# Side-chain recognition between a minibinder and a universal stress protein

The target was a universal stress protein from Halobacteria.

Target sequence: MYDSVLVATDGSSGTTETLAHATSIARDNDATLHGLYVVDRRLYVAADKANQDEVRQSLEEEGDVALDDIVVGGEEAGVEVVTTMAEGIPHKTITDYAEEEDIDVIVMGTHGRTGRDRVANLGSVTERVVQSAPVPVLVVHIE

Starting minibinder sequence: HNQEKEEKEAFEFFLAVLEVFTELKKNAKSFDEKEEVTDAFIEFTKAFLEALVEKGYSKKLLNKVLLKYMEFIRQ

A model of the two together, with the target as the first chain:
Amino acid sequence: MYDSVLVATDGSSGTTETLAHATSIARDNDATLHGLYVVDRRLYVAADKANQDEVRQSLEEEGDVALDDIVVGGEEAGVEVVTTMAEGIPHKTITDYAEEEDIDVIVMGTHGRTGRDRVANLGSVTERVVQSAPVPVLVVHIE
Amino acid sequence: HNQEKEEKEAFEFFLAVLEVFTELKKNAKSFDEKEEVTDAFIEFTKAFLEALVEKGYSKKLLNKVLLKYMEFIRQ
């Protein structure tokens, strides 16, 4: 039985399909829907300090929008929602969150932001989470 | 202006290195090997951006490099 469902989002267009699956599972099990957005430190660690702050803030604003979408979707379905914004390496942060918060299932898309590669390969974050997660991972095919 | 030409050459150099690392990442046969390629490119880019700052090159150039770098990380 699922009591906690995690949807990990990068804010891409594929999030709608992924969220729909996560919300449906949470609703059908009276589970709490957890939304997690990870600010990937690697995206700005190479920049100078002034640019690091600017990029981090932009990513945080993107994350705020993505997490708000999860809240709205869960509320429309009558599902309890908890959202978290974290910073770190995405795959490790996702798997650590799942362990720390006793997540029963992780829901992710096949790809984040690239179109052509999503048909041929899993995104690197999804692939690593599937390999290392402490719980089942539901991978939603994104077209 | 001499700096504008230098900046164009610097960006073209960065793109050439980016192409090499993109091929290395594409041809990597394991997640660990892809992480090694990615880590190496991160270190290269950090040193490259530091050099651009030290030379006093424009913020426009720094931003162009950073955007290409971010595209690589997100792949």

All structures and binding effects described here were predicted by computation, and none was measured.

## The faces of helices 2 and 3

Binding after the binder replacements Thr22Glu and Leu49Phe was predicted to be much stronger. Position 22, in helix 1, made no lasting target contact in either form. In helix 2, Leu49 had rested against the target's Ala46, whereas Phe49 covered Ala47 as well, a contact that the binder's Leu66 gave up. A broad ring plausibly suited this loop, where small alanine side chains allow a close approach, although a contribution from Glu22 could not be excluded. The variant became the incumbent, the design on which further replacements were made.

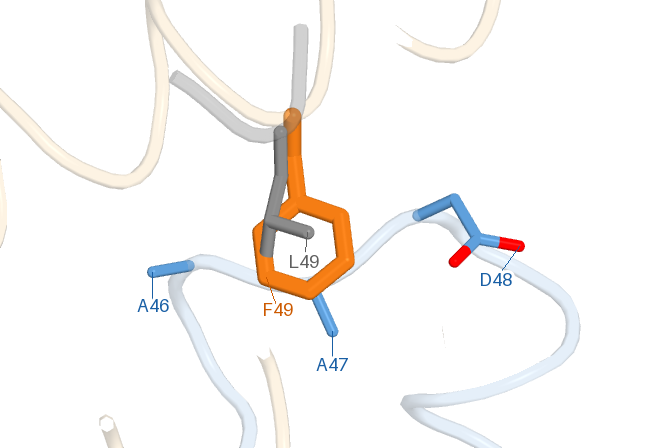
Leu49Phe beside target Ala46, Ala47 and Asp48, with the old side chain in gray, the new one in orange and target residues in blue. Throughout, dashed lines are the polar contacts of just the one model drawn; the text goes by what most predictions agree on, which may be fewer bonds.

Our calculations indicated that Ser30Asp with Met70Gln was roughly neutral toward complex formation. Loop position 30 had no steady contact before or after. Met70, in helix 3, had touched target Leu43 and Val55; glutamine lost Val55 but stayed against Leu43 and hydrogen-bonded to its backbone. The binder's Arg74 also reached target Thr114. These gains may have offset the lost nonpolar contact, and the incumbent was kept.

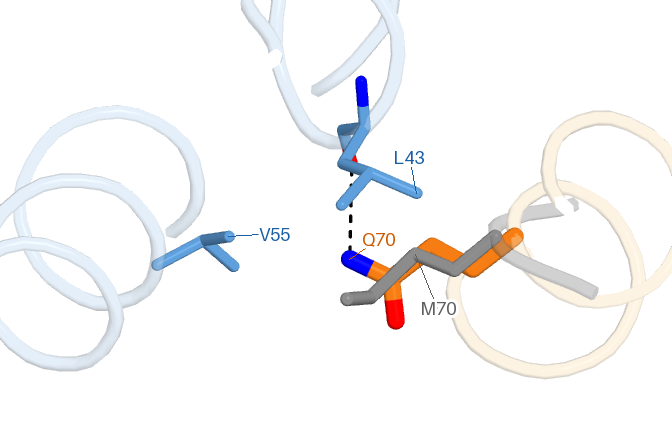
Met70Gln beside target Leu43 and Val55.

Ile42Arg with Phe49Leu likely disfavored complex formation by a wide margin, and the modelling gave no reliable placement for the binder. Its Ile42 had lain against the target's Arg42, so the replacement would have brought positive charges together. The return to leucine also removed the ring covering target Ala46 and Ala47. Either change could have been costly, and neither was retained.

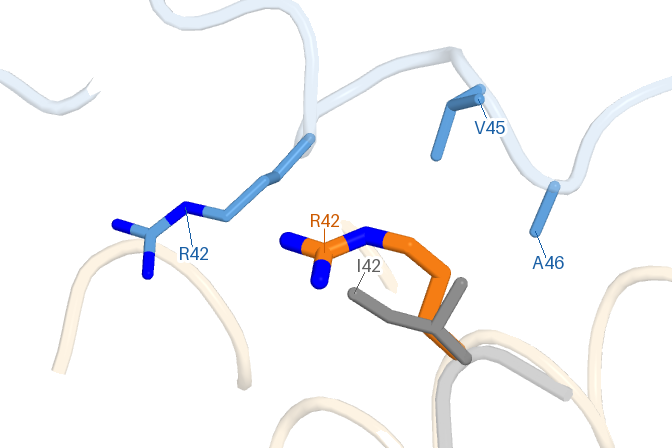
Ile42Arg, laid onto the incumbent's pose, near target Arg42, Val45 and Ala46.

Binding after Met70Tyr and Arg74Met was computed to be much weaker. In the incumbent, both residues had leaned on target Leu43, with Met70 also reaching Val55. A rigid tyrosine may have fitted poorly where flexible methionine had lain, but the variant had no dependable bound structure from which to identify a cause. It was set aside.

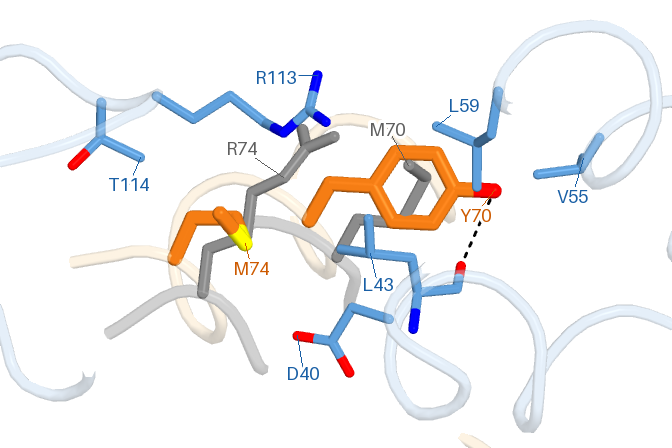
Met70Tyr and Arg74Met among target Leu43, Val55, Leu59 and Arg113.

The calculations indicated that Phe49Met with Met70Asn strongly disfavored complex formation. Met49 only grazed target Ala46, Ala47 and Asp48, while Asn70 kept target Leu43 but lost Val55. The binder's Leu66 regained target Ala47 without rescuing the variant. Because losing Val55 had been tolerated with Gln70, the missing ring was the more plausible cause, and Phe49 stayed.

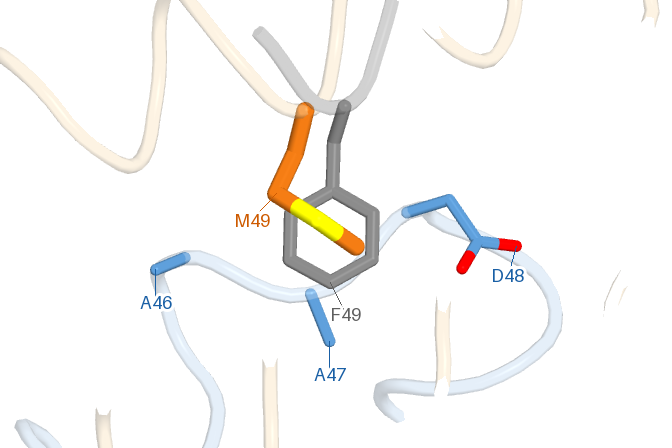
Phe49Met beside target Ala46, Ala47 and Asp48.

Thr45Leu with Ile73Gln was expected to disfavor complex formation severely, and no trustworthy pose emerged. Thr45 had sat against target Ala46, and Ile73 against target Arg42 and Leu43. Leucine may have crowded the alanine loop, while glutamine would have put a polar amide on a surface suited to hydrocarbon. The effects could not be separated, and both replacements were dropped.

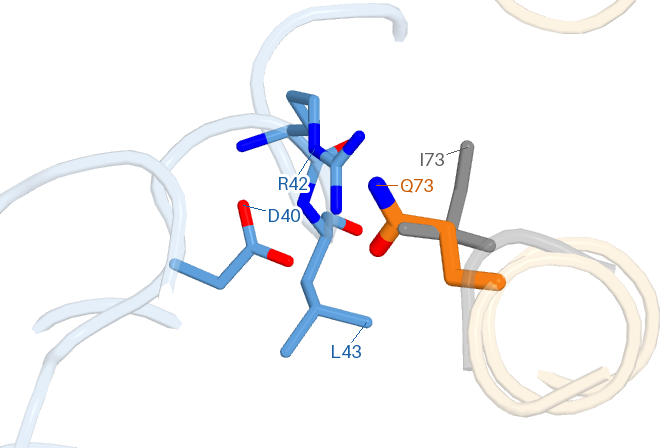
Ile73Gln, laid onto the incumbent's pose, near target Asp40, Arg42 and Leu43.

Predicted binding after Tyr69Asp and Ile73Val was far weaker, with the binder's position left uncertain. Tyr69 had hydrogen-bonded to the backbone of target Arg42 while packing against Arg42, Leu43 and Ala46. Aspartate has neither that reach nor that surface, and valine shortened the neighboring side chain at position 73. Together they probably hollowed out the patch facing target Leu43. The incumbent stood.

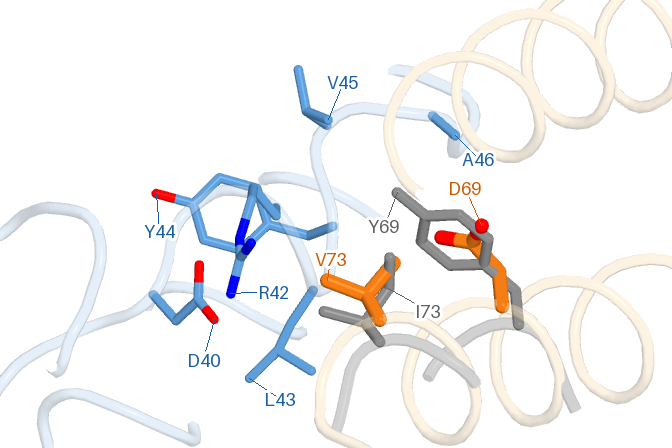
Tyr69Asp and Ile73Val, laid onto the incumbent's pose, near target Arg42, Leu43 and Ala46.

Our calculations indicated that Phe49Val with Leu66Glu greatly disfavored association. Val49 touched target Asp48 in place of Ala46 and Ala47. Leu66 had rested on target Asn51, whereas Glu66 contacted Ala47 and Asn51 and hydrogen-bonded to Asn51 and the Asp48 backbone. Polar groups must shed water to make such bonds, which apparently did not repay the lost aromatic packing. The variant was discarded.

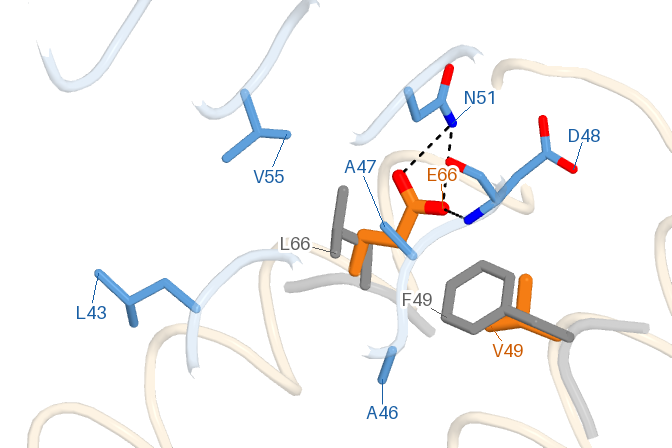
Phe49Val and Leu66Glu near target Ala46, Ala47, Asp48 and Asn51.

## The start of helix 2 and the central patch

Phe31Leu with Glu35Asp likely left complex formation about unchanged, according to the modelling. Phe31 had lain against target Arg128 and Gln131; Leu31 touched Glu127 and Arg128 and hydrogen-bonded to the latter through its own backbone. Glu35 had only brushed target His91, whereas Asp35 formed a salt bridge with Arg128. The rearranged contacts brought no clear net advantage, so the incumbent remained.

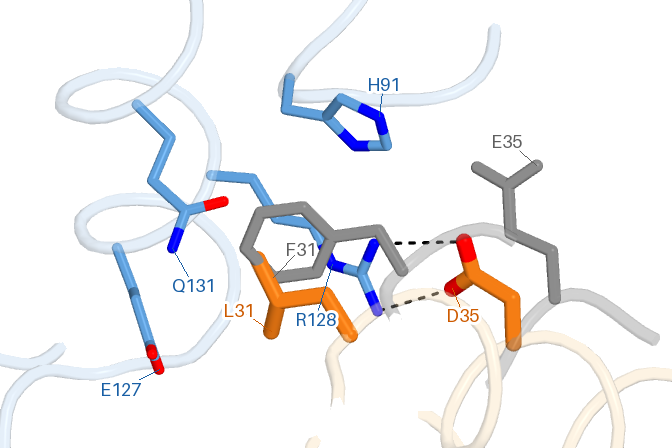
Phe31Leu and Glu35Asp near target His91, Glu127, Arg128 and Gln131.

Binding after Tyr69Val and Ile73Asp was predicted to be much weaker, and the complex could not be modelled with confidence. Valine could not reproduce the tyrosine's hydrogen bond to the target Arg42 backbone, and Asp73 would have set a charge beside target Leu43. Any attraction to Arg42 was evidently insufficient, suggesting that this patch depended on nonpolar packing. Neither replacement was kept.

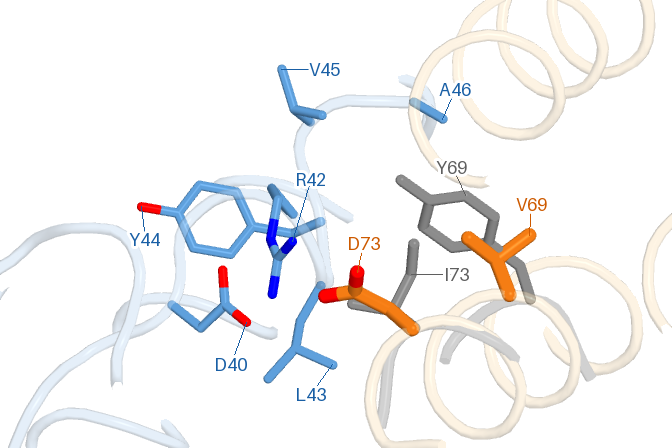
Tyr69Val and Ile73Asp, laid onto the incumbent's pose, near target Arg42, Leu43 and Ala46.

The calculations indicated that Lys46Tyr with Val53Leu was about neutral toward complex formation. Tyr46 preserved the lysine's contacts with target Val45 and Ala46 and added target Lys49. Position 53 remained marginal, skimming target Lys49 and Asn51 instead of Asp48. The pose shifted, however: binder Phe49 exchanged target Ala47 for Lys49 and Ala50, and the backbone of binder Lys59 hydrogen-bonded to target Gln52. Binder Thr45 and Leu66 parted from target Ala46 and Asn51, respectively. Gains and losses seemed to cancel, and the incumbent was retained.

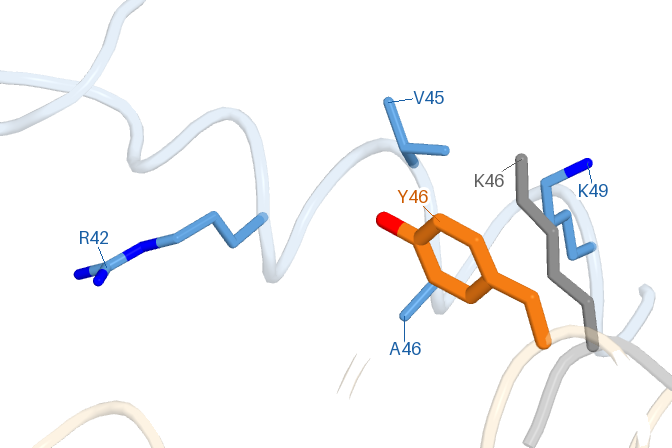
Lys46Tyr beside target Arg42, Val45, Ala46 and Lys49.

Phe31Asn with Glu35Asp was expected to favor complex formation. Asp35 again traded a glancing contact with target His91 for a salt bridge to Arg128. Asn31 stayed against target Arg128 and hydrogen-bonded to Gln131, which phenylalanine had simply rested on. This variant differed from the earlier Leu31 variant only at position 31, so asparagine made the difference in the presence of Asp35, plausibly through its bond to Gln131. Both replacements entered the incumbent.

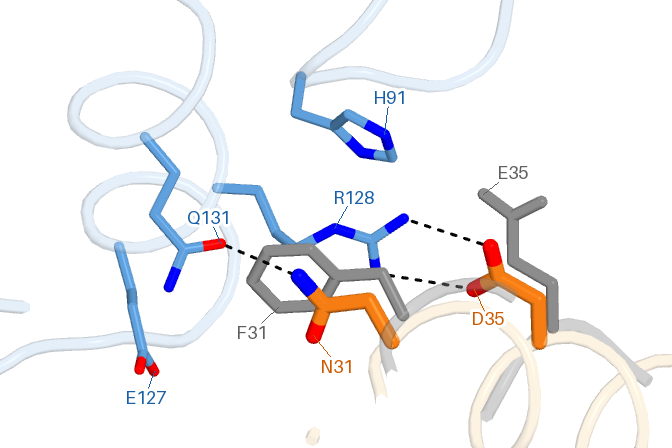
Phe31Asn and Glu35Asp near target His91, Glu127, Arg128 and Gln131.

Computed binding after Asp35Leu and Tyr69His was far weaker. Leu35 touched target Ile89 but forfeited the salt bridge to Arg128. His69 kept the hydrogen bond to the target Arg42 backbone while losing the packing against Arg42, Leu43 and Ala46. Elsewhere, binder Met70 left target Val55, binder Leu66 reached target Ala47, and the backbone bond to target Ser124 passed from binder Gln75 to Arg74. Preserving the hydrogen bond at position 69 was therefore not enough to sustain this variant, which was dropped.

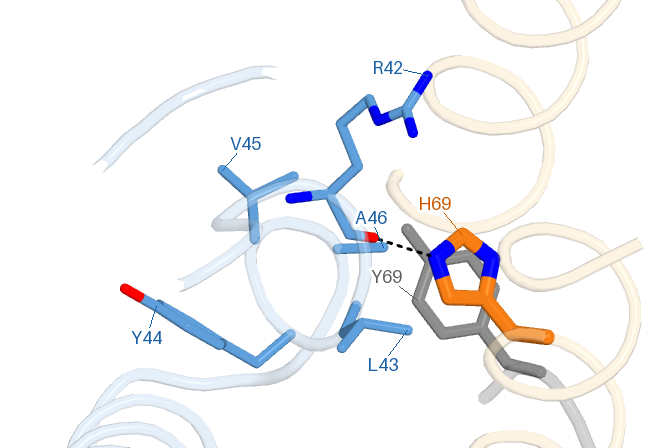
Tyr69His beside target Arg42, Leu43 and Ala46.

## The C-terminus and the length of helix 2

Our calculations indicated that Arg74Thr with Gln75Tyr strongly disfavored complex formation. Arg74 had lain against target Leu43 and Arg113, despite sharing the latter's charge, whereas Thr74 scarcely reached these residues or Thr114. Tyr75 made no lasting contact, losing the bond from the Gln75 backbone to target Ser124. Any relief of repulsion was apparently outweighed by a looser C-terminus, and the incumbent stood.

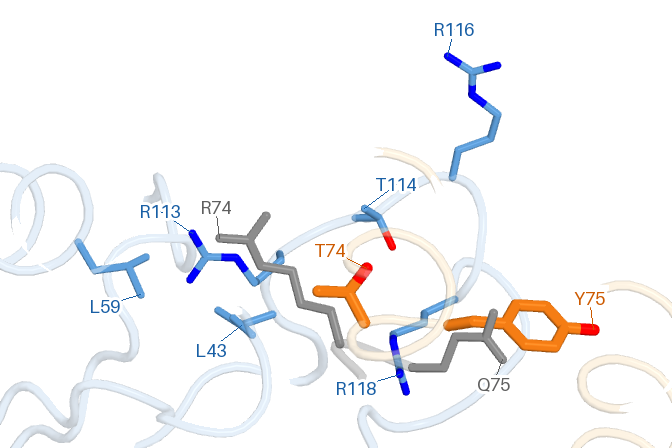
Arg74Thr and Gln75Tyr near target Leu43, Arg113 and Thr114.

Glu19Ala with Thr45Ser likely favored complex formation, as judged by the predictions. Position 19, in helix 1, had no steady target contact in either form, and Ser45 only brushed target Ala46, where threonine had packed. A hydrogen bond appeared between binder Asn63 and target Asn51. The smaller serine may have let the helices settle differently, but the contacts did not clearly explain the gain or assign it to either replacement. The variant became the incumbent.

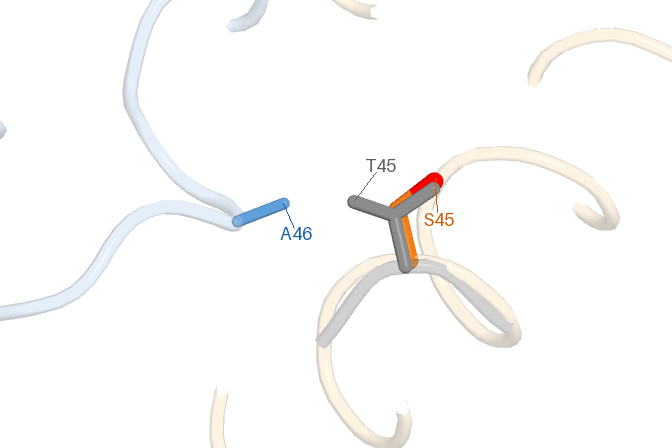
Thr45Ser beside target Ala46.

Binding after Lys46Asn and Arg74Ala was predicted to be much weaker, with no well-defined bound arrangement. Lys46 had lain along target Val45 and Ala46, and Arg74 along target Leu43 and Arg113. Lysine and arginine offer long hydrocarbon stems as well as charge, so shortening both probably removed useful packing. The longer residues were kept.

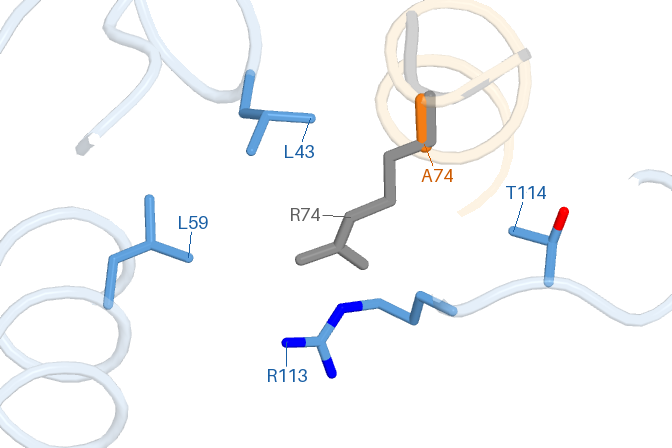
Arg74Ala, laid onto the incumbent's pose, near target Leu43, Leu59, Arg113 and Thr114.

The calculations indicated that Asn31Pro with Phe49Ser greatly disfavored association. Pro31 touched target Glu127, Arg128 and Gln131 but lacked the hydrogen bond to Gln131. Ser49 bonded to the target Ala46 backbone instead of covering Ala46 and Ala47. Binder Asp32 gained a salt bridge to target Arg128, and binder Leu66 met target Ala47. These additions seemingly could not replace the ring and the amide, and the variant was set aside.

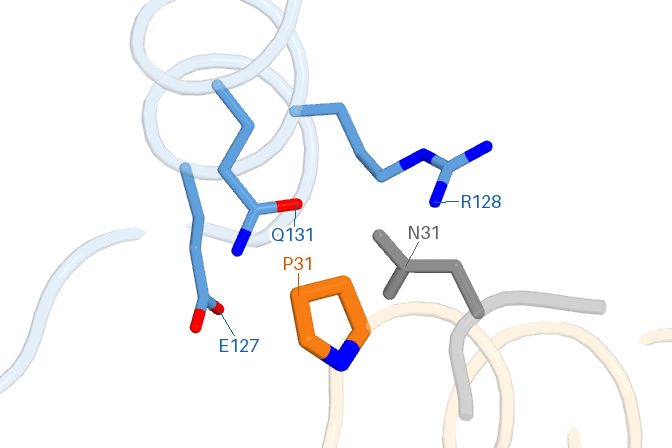
Asn31Pro beside target Glu127, Arg128 and Gln131.

Phe49Gln with Gln75Leu was expected to disfavor complex formation heavily. Leu75 preserved the hydrogen bond to target Ser124, as a backbone interaction can. Gln49 made only fleeting contact with target Ala46 and Ala47, and binder Leu66 again picked up Ala47. The visible loss thus lay at position 49, suggesting that a flexible amide was a poor substitute for the ring. The incumbent was unchanged.

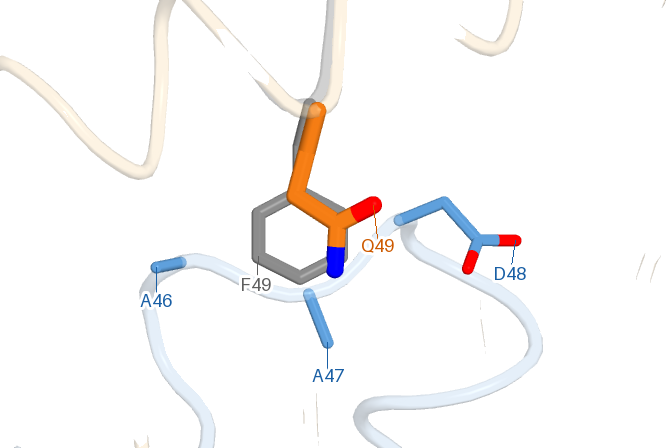
Phe49Gln beside target Ala46, Ala47 and Asp48.

Modelled binding after Phe49Trp and Val53His was weaker. Trp49 lay against target Ala47, Asp48 and Asn51, leaving Ala46, while His53 settled on Asp48, which valine had only grazed. Binder Asn63 and Leu66 both lost their hold on target Asn51. The larger ring may have preserved some packing while displacing these neighbors. Neither replacement was adopted.

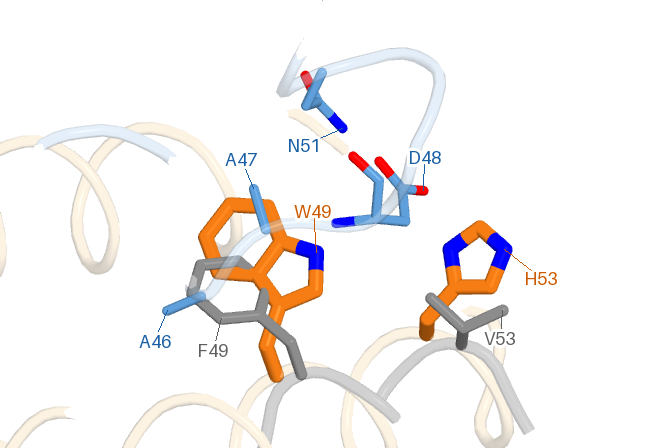
Phe49Trp and Val53His near target Ala46, Ala47, Asp48 and Asn51.

## The interface as a whole

The best design was the last incumbent, carrying Glu19Ala, Thr22Glu, Phe31Asn, Glu35Asp, Thr45Ser and Leu49Phe. It was predicted to bind far better than the starting design, and its interface was modelled with confidence.

Final sequence: HNQEKEEKEAFEFFLAVLAVFEELKKNAKSNDEKDEVTDAFIEFSKAFFEALVEKGYSKKLLNKVLLKYMEFIRQ

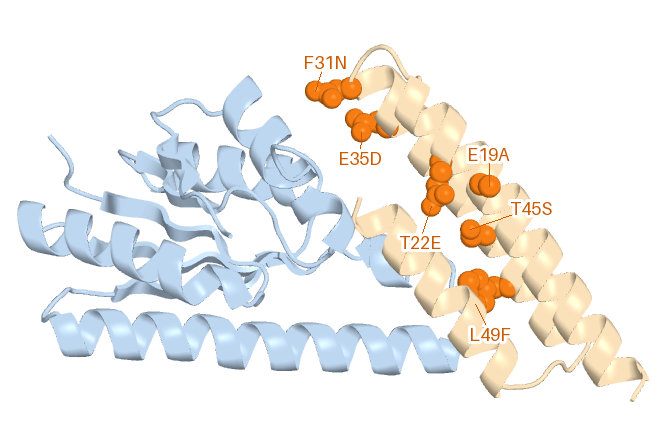
The final complex, with the target in pale blue, the binder in pale orange and side chains that differ from the start as orange spheres.

The predictions favored a binder that packed closely over the target stretch from Arg42 to Ala47. This meant phenylalanine at binder position 49 over the alanines, tyrosine at 69 for both packing and a bond to the target backbone, and isoleucines at 42 and 73. Long side chains suited positions 46, 70 and 74, with Tyr46 and Gln70 tolerated. At the edges, the favored contacts were polar: binder Asn31 with target Gln131, Asp35 with target Arg128, Asn63 with target Asn51, and the terminal backbone with target Ser124. A small residue suited position 45.

The predictions disfavored variants that replaced binder Phe49 or Tyr69, put a positive charge at 42 or a polar group at 73, enlarged 45, or shortened Arg74. Because replacements came in pairs, most of these preferences remained inferences. Across them, added hydrogen bonds did not make up for lost aromatic packing at the center of the interface.